# Editing a nanobody against a DUF3572 domain-containing protein from Kiloniellaceae

Target sequence (possibly a single domain of the protein): MISEKEQAEQLAASALSWIAQDPDRLGRFLAICGVGPAEIRERVGDPAFMGGILDFLLAHEPDLIEFAEWAGVEPSFPMQIRPALPGGEDYHYS

Starting nanobody (VHH): QVQLVESGGGLVQPGGSLRLSCAASGFTRIPIVMAWFRQAPGKEREGVSWLWTYDDDTTYVDSVKDRFTISRHNANNTVYLQMNMLKPEDTAIYYCAASTTILAKREPSDYDYWGQGTQVTVSS

Folding the sequences together gives this model.
Amino acid sequence: MISEKEQAEQLAASALSWIAQDPDRLGRFLAICGVGPAEIRERVGDPAFMGGILDFLLAHEPDLIEFAEWAGVEPSFPMQIRPALPGGEDYHYS
Amino acid sequence: QVQLVESGGGLVQPGGSLRLSCAASGFTRIPIVMAWFRQAPGKEREGVSWLWTYDDDTTYVDSVKDRFTISRHNANNTVYLQMNMLKPEDTAIYYCAASTTILAKREPSDYDYWGQGTQVTVSS
């Protein structure tokens, strides 16, 4: 059994792996976060960065739905688990 | 189905060169990292080189740095390992490996896809 924080981190890592496979999607993500591609490997251990990956999906429903299908998860799951990472406290009461 | 097929191994004299190839096919998701590992007789499988596909960044273990170069050919999904100034200590079976997750690091346990290996022997 893994914690909600671990589940959220695993989901965010899966999401970033999916984002990185599409140059246009990766470019949008990097531009929004203000980071370069080299910083990805440094930041994937940072829970706040991992929350930002989920925020990227939650901000664009077509990407969220496509990712959910790719990952085999419910489209509602990223929003449900977002509060387990920094910056997601508002989702805790939704 | 996913396949990684290594080629280019062989027998070479010390100081010589070889170029290994790894042809990747059957991936529905582009690998995040392609890597070379090696295993000498009686030893643990160890990392050699890594190529990160989203920015083409490369990494090497210290023992091969400046002698080995990992590269890829975008058009045919092939990864290469150019091995120069080969030493008897480089004798091993060389494996191509891949991972589709951004969490993969440098350890064999981080990789889900492996080739069958190609033998490299450096001997007089």

The site was a mostly helical surface of the target, combining nonpolar residues (A13, L16, A20, L26, P37, I40, V44) with polar S17 and Q21 and positively charged R41. At the start, the binder's CDR1 lay against target S17, Q21 and W70, its CDR2 gathered around target P37 and R41, and its CDR3 placed I102 among the nonpolar residues. Numbering is sequential along each chain and follows no antibody scheme.

All structures and binding outcomes here were computed, not measured. Each variant was built on, and compared with, the best design so far, called the reference.

## 1. Y54→F

With Y54→F in CDR2, predicted binding was weaker than for the starting design. The tyrosine had rested against target A20, L26, P37 and I40 and hydrogen-bonded to target R41. Phenylalanine keeps the ring but lacks the hydroxyl, and this variant could not be placed reliably on the target. The hydroxyl may have helped secure the starting arrangement, and Y54 stayed.

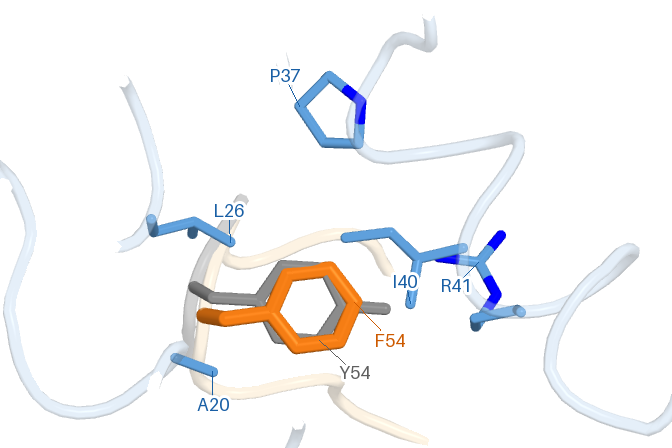
Y54→F beside target A20, L26, P37, I40 and R41, with the old side chain gray, the new one orange and target residues blue. In every panel, a dashed line is a polar contact in that particular model; a bond that most other predictions lack is treated as absent in the text.

## 2. I30→H

The CDR1 edit I30→H left predicted affinity about the same. I30 had hydrogen-bonded to target Q21 through its backbone, whereas histidine only grazed that residue. The isoleucine side chain had no packing role to lose, which may explain the tolerance. The reference did not change.

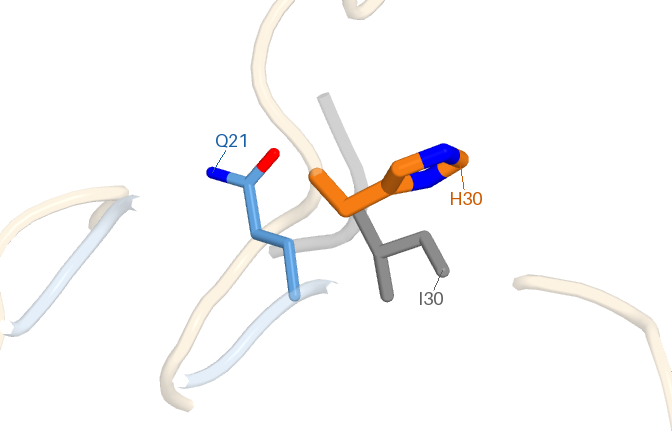
I30→H next to target Q21.

## 3. I32→P

I32→P, also in CDR1, was predicted to impair binding severely. Isoleucine had leaned on target S17, and with proline no dependable complex emerged. Proline restricts the backbone and removes its amide hydrogen, so the damage may have extended to the shape of the loop. The edit was dropped.

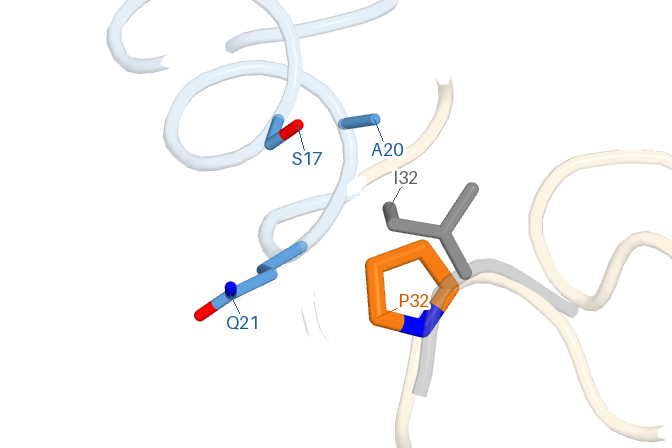
I32→P with target S17, A20 and Q21.

## 4. D55→Q

The D55→Q variant underperformed in silico by a wide margin and was set aside. This CDR2 aspartate had touched target P37 and formed a salt bridge with target R41. Glutamine is longer and neutral, and the variant had no convincing bound arrangement. Losing the charge pair was a likely cause.

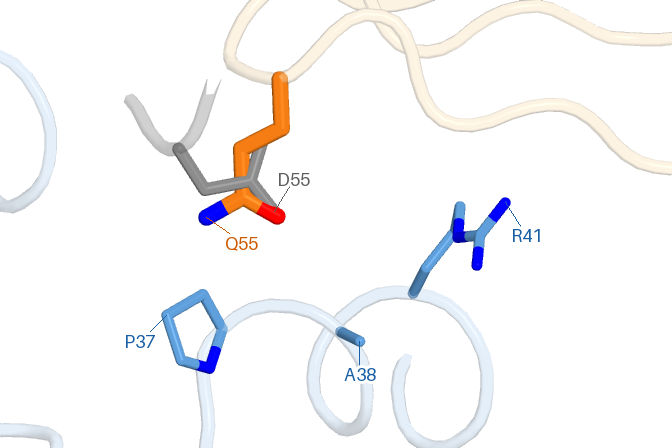
D55→Q near target P37, A38 and R41.

## 5. R29→G

Predicted affinity increased with R29→G in CDR1. Arginine had lain against target Q21 and W70 and hydrogen-bonded to the W70 backbone, while glycine hardly reached Q21.

The gains came nearby. Binder I30 formed a backbone-to-backbone hydrogen bond with target Q21 and met target P23, and binder I32 reached target A20, although binder Y54 lost contact with target A20 and L26. Removing a long side chain and freeing the backbone plausibly let CDR1 settle into a better fit. This variant became the reference.

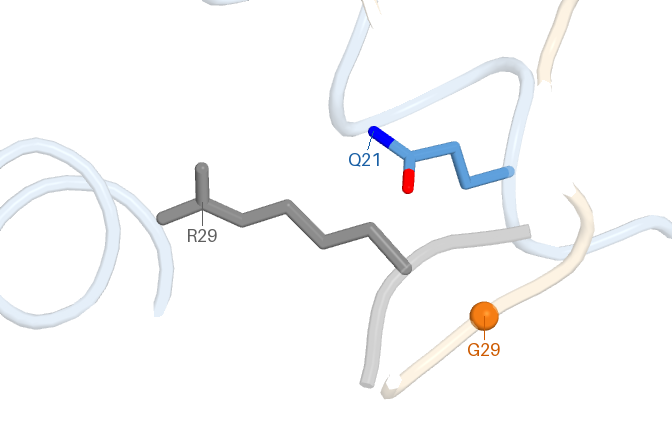
R29→G beside target Q21, with the old binder superimposed on the new pose.

## 6. I30→F

I30→F made predicted binding weaker and was not kept. Phenylalanine preserved both the backbone bond to target Q21 and the contact with target P23, but binder T100 in CDR3 lost its own backbone hydrogen bond to Q21. The larger ring may have disturbed the fit around that glutamine, though its own contacts showed no defect.

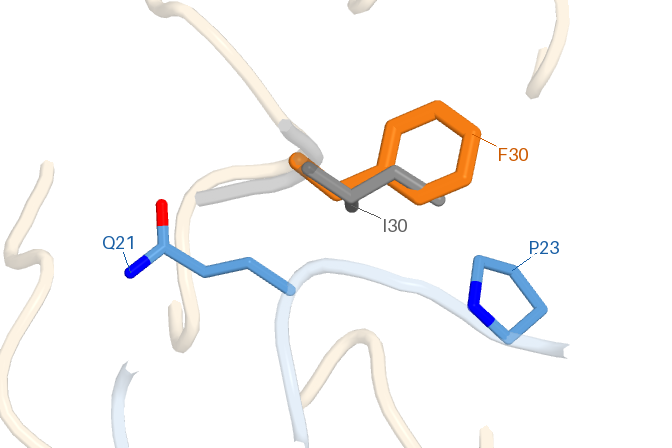
I30→F with target Q21 and P23.

## 7. Y54→F

Y54→F, now in the G29 background, produced essentially no change in predicted affinity. Phenylalanine sat against target P37, I40 and R41 just as tyrosine had, lacking only the hydrogen bond to R41. The ring apparently sufficed here, unlike in variant 1, which shows how an edit's cost can depend on the rest of the binder. The reference kept tyrosine.

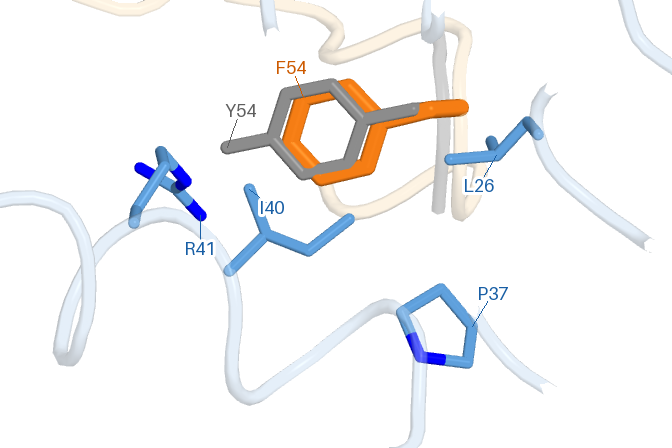
Y54→F among target L26, P37, I40 and R41.

## 8. I102→L

Predicted affinity decreased sharply with I102→L in CDR3. Isoleucine had nestled among target A13, L16, S17, I40 and V44, with its backbone hydrogen-bonded to S17. The leucine variant yielded no trustworthy complex and was discarded. The two residues match in size and are both hydrophobic, but leucine branches one carbon farther out, so this patch probably selects for shape.

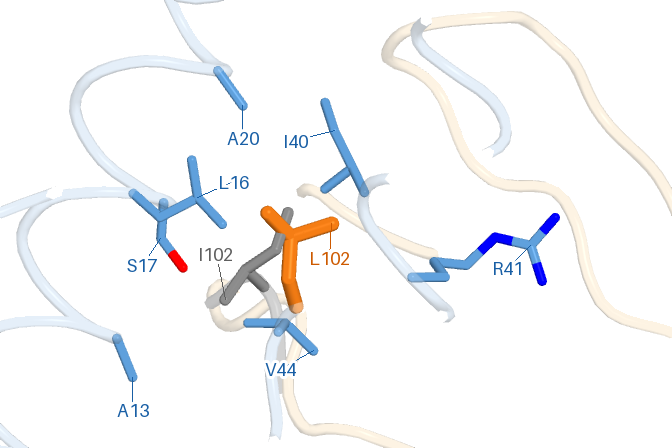
I102→L with target residues including A13, L16, S17, I40 and V44.

## 9. I32→Y

I32→Y greatly underperformed the reference in silico. By now isoleucine fitted against target S17, A20 and Q21, and with tyrosine the binder's placement became uncertain. A bulky ring may not fit so close to the helix. Together with the proline result, this suggested a need for a compact side chain on an ordinary backbone, and I32 remained.

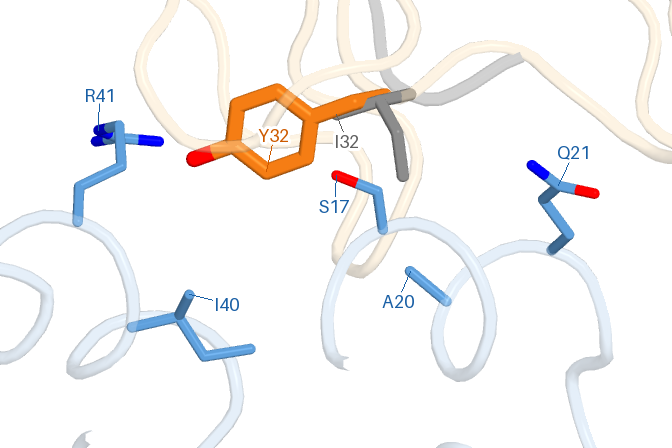
I32→Y with target S17, A20, Q21, I40 and R41.

## 10. L103→P

For L103→P in CDR3, predicted binding was much weaker. Leucine had covered target A13 and V44, whereas the proline variant found no reliable position and was rejected. Besides shortening the side chain, proline may have distorted the backbone immediately beside binder I102.

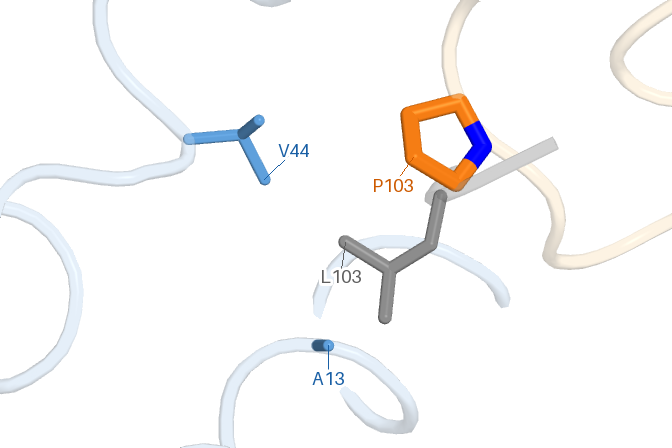
L103→P near target A13 and V44, with the variant overlaid on the earlier design's pose.

## 11. L103→M

L103→M was predicted to impair binding. Methionine reached target A13 and V44 as leucine had, but over in CDR2, binder Y54 lost its hydrogen bond to target R41. A small shift of the whole binder is possible, although variant 7 had lost that bond at no cost, so the contacts did not fully explain the result. Leucine was retained.

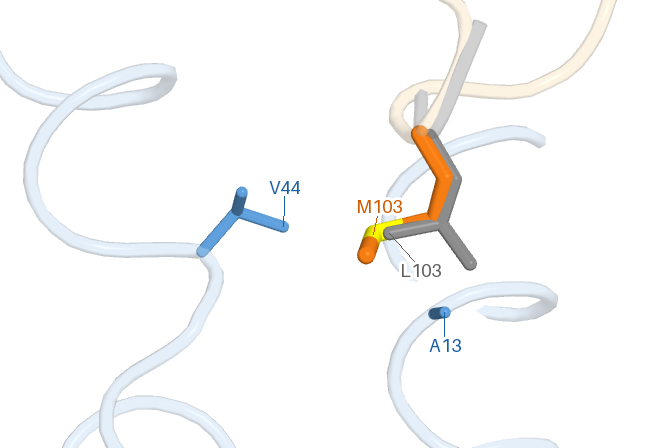
L103→M beside target A13 and V44.

## 12. Y54→L

With Y54→L, predicted affinity decreased, and the reference stood. Tyrosine had spanned target P37, I40 and R41. Leucine touched target A20 and I40, giving up P37 and both the packing and the hydrogen bond at R41, while binder L103 lost target V44. A branched aliphatic group seemed a poor substitute for a flat ring that could lie along proline and arginine.

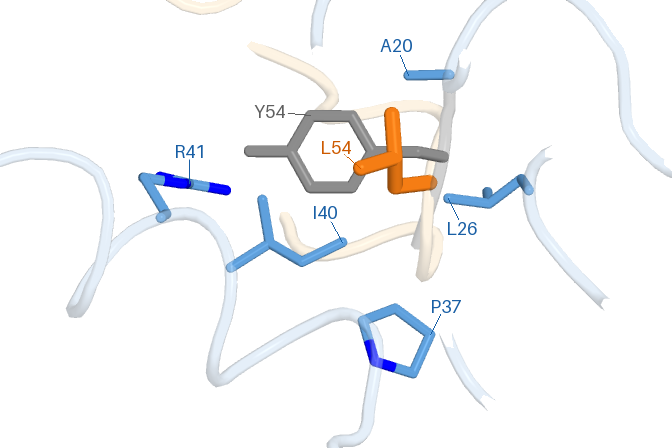
Y54→L among target A20, L26, P37, I40 and R41.

## 13. D55→I

D55→I led to far weaker predicted binding and went no further. Aspartate had sat against target P37 and A38 while pairing with target R41, and no credible complex was obtained with isoleucine. A hydrocarbon side chain offers arginine neither a countercharge nor a hydrogen-bond acceptor, which again pointed to the salt bridge.

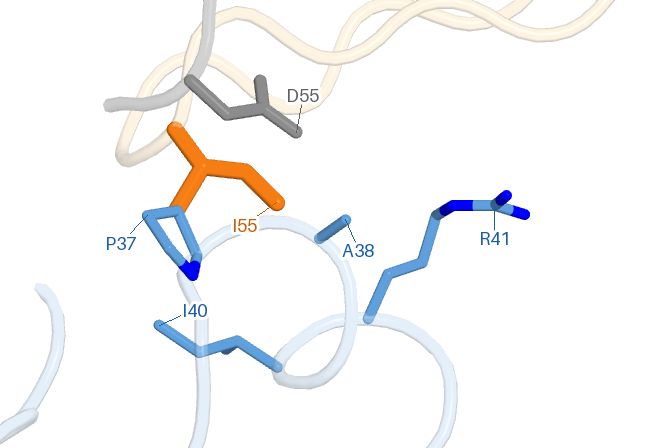
D55→I with target P37, A38, I40 and R41.

## 14. T101→S

The CDR3 variant T101→S outperformed the reference in silico. Both threonine and serine merely brushed target S17, and binder T100 lost its backbone hydrogen bond to target Q21, so the contacts did not account for the gain. One possibility is that removing threonine's methyl group relaxed the loop next to binder I102. S101 joined G29 in the new reference.

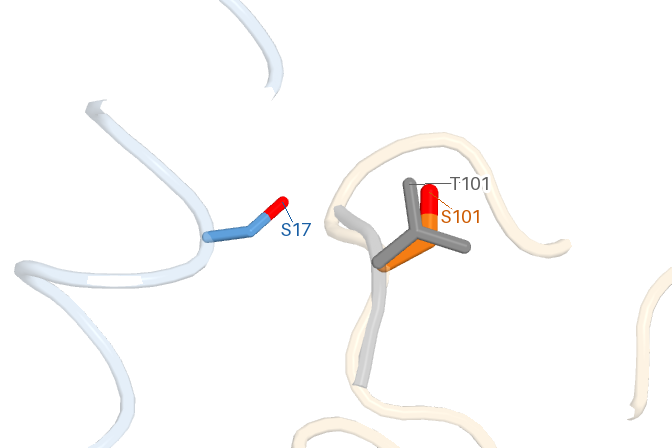
T101→S next to target S17.

## 15. Y54→V

Y54→V underperformed in silico and was not carried forward. In this reference, tyrosine contacted target I40 and R41 and hydrogen-bonded to the latter. Valine met target L26 and P37 instead. Like leucine, it found nonpolar neighbors but left R41, suggesting that hydrophobicity alone was not enough here.

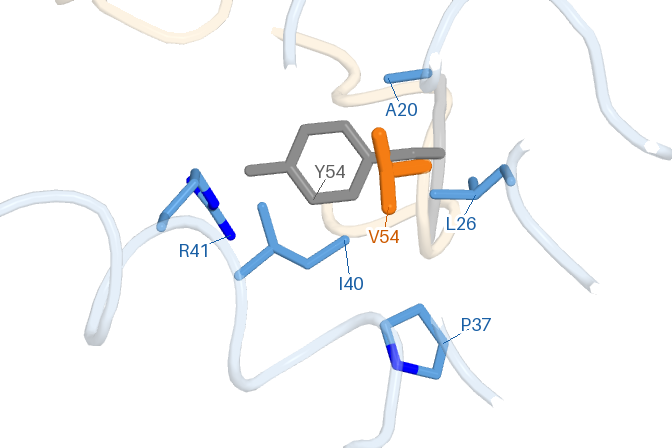
Y54→V with target A20, L26, P37, I40 and R41.

## 16. D57→H

Predicted binding was stronger with D57→H in CDR2. Aspartate had formed a salt bridge with target R41, and histidine lay against that arginine instead. With binder D55 already supplying a negative charge, a ring against R41 may have been worth more than a second carboxylate, which is costly to strip of water. H57 was added to the reference.

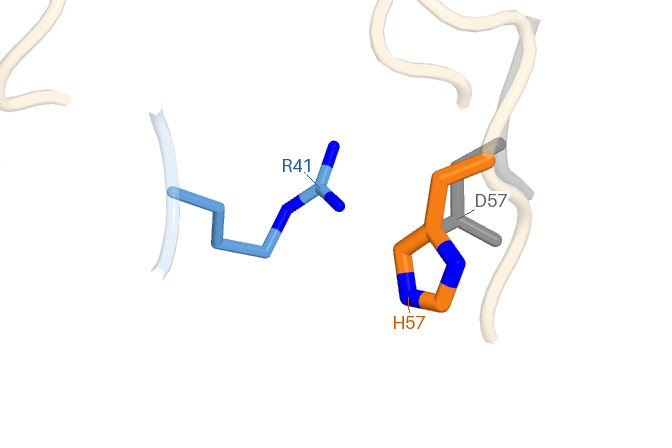
D57→H beside target R41.

## 17. L103→M

Repeated with S101 and H57 present, L103→M left predicted binding roughly unchanged. Leucine now touched only target A13, and methionine extended to target V44 as well. The extra reach brought no benefit, perhaps because a flexible side chain costs more to hold still. Methionine had helped in neither background, and leucine stayed.

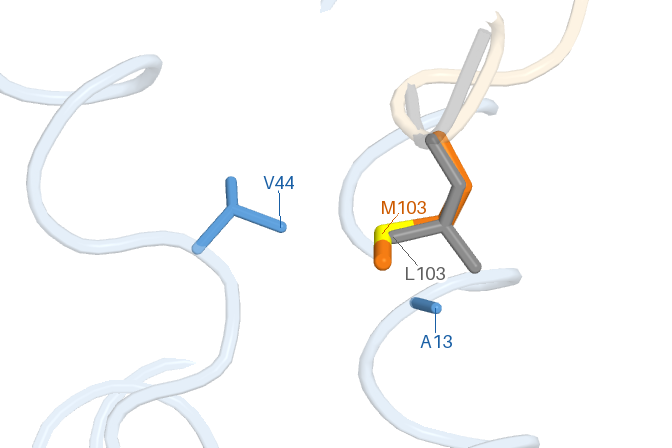
L103→M with target A13 and V44.

## 18. Y54→R

Y54→R caused a large decrease in predicted affinity. Tyrosine had lain across target P37, I40 and R41 with its hydrogen bond to R41 intact, while the arginine variant could not be positioned with confidence. A positive charge was probably unwelcome on a largely nonpolar patch beside the target's own arginine. The edit was rejected.

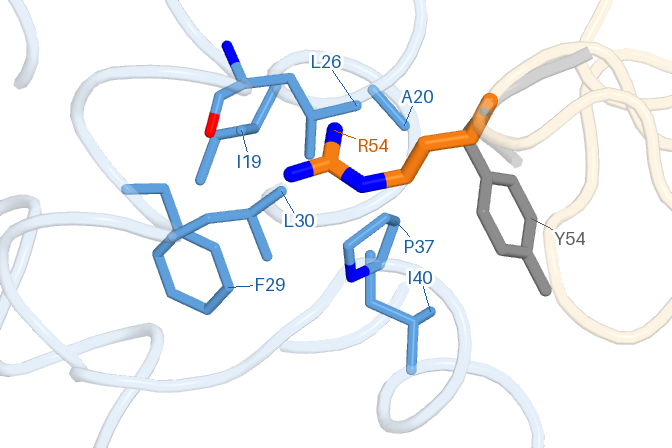
Y54→R near target residues including A20, L26, F29, P37 and I40, with the variant overlaid on the earlier design's pose.

## 19. D55→L

D55→L was predicted to impair binding greatly, so the reference was kept. Aspartate had still contacted target P37 and A38 and paired with target R41, and leucine gave no well-defined complex. Leucine roughly resembles aspartate in outline but has no charge. Polar and nonpolar neutral replacements had now fared alike, making the carboxylate the likeliest requirement.

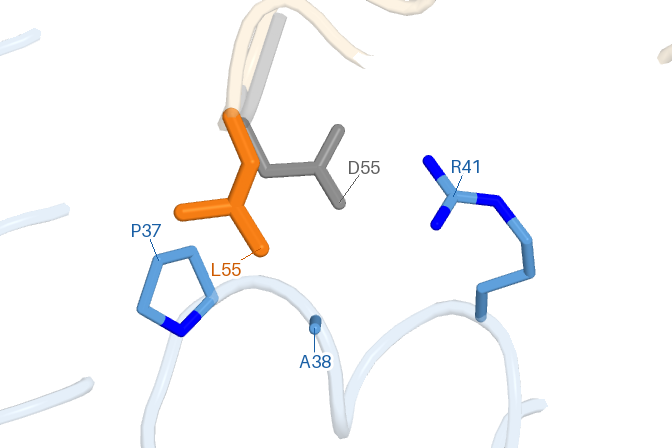
D55→L near target P37, A38 and R41, with the variant superimposed on the earlier design's pose.

## The final design and what this target wants

The best design was variant 16, carrying R29→G/D57→H/T101→S. It far outperformed the starting nanobody in silico, and its interface was predicted with confidence.

Final sequence: QVQLVESGGGLVQPGGSLRLSCAASGFTGIPIVMAWFRQAPGKEREGVSWLWTYDDHTTYVDSVKDRFTISRHNANNTVYLQMNMLKPEDTAIYYCAASTSILAKREPSDYDYWGQGTQVTVSS

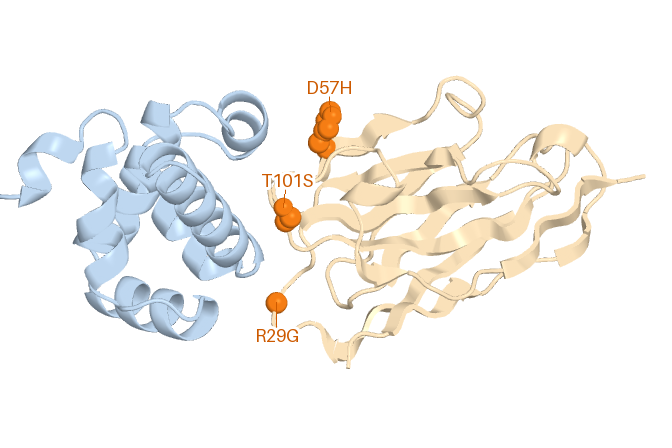
The whole final complex, with the target pale blue, the binder pale orange and the side chains changed by R29→G/D57→H/T101→S as orange spheres.

Around target R41, the predictions favor a division of labor in CDR2: a negative charge at binder 55 for the salt bridge, histidine over a second aspartate at 57, and an aromatic ring at 54 across target P37, I40 and R41. Tyrosine is the safer ring, since phenylalanine matched it in only one background.

On the nonpolar patch around target A13, L16 and I40, they favor isoleucine at binder 102, with its backbone bonded to target S17, flanked by serine at 101 and leucine at 103. Target Q21 is held by backbone hydrogen bonds from binder I30 and T100, while I30 rests on target P23 and binder I32 on target A20 and Q21. Glycine at binder 29 appears to make that fit easier.

The changes to avoid, by these predictions, are neutral residues at binder 55, aliphatic or positive ones at 54, proline at 32 or 103, large aromatic rings at 30 or 32, and even the seemingly conservative leucine at 102.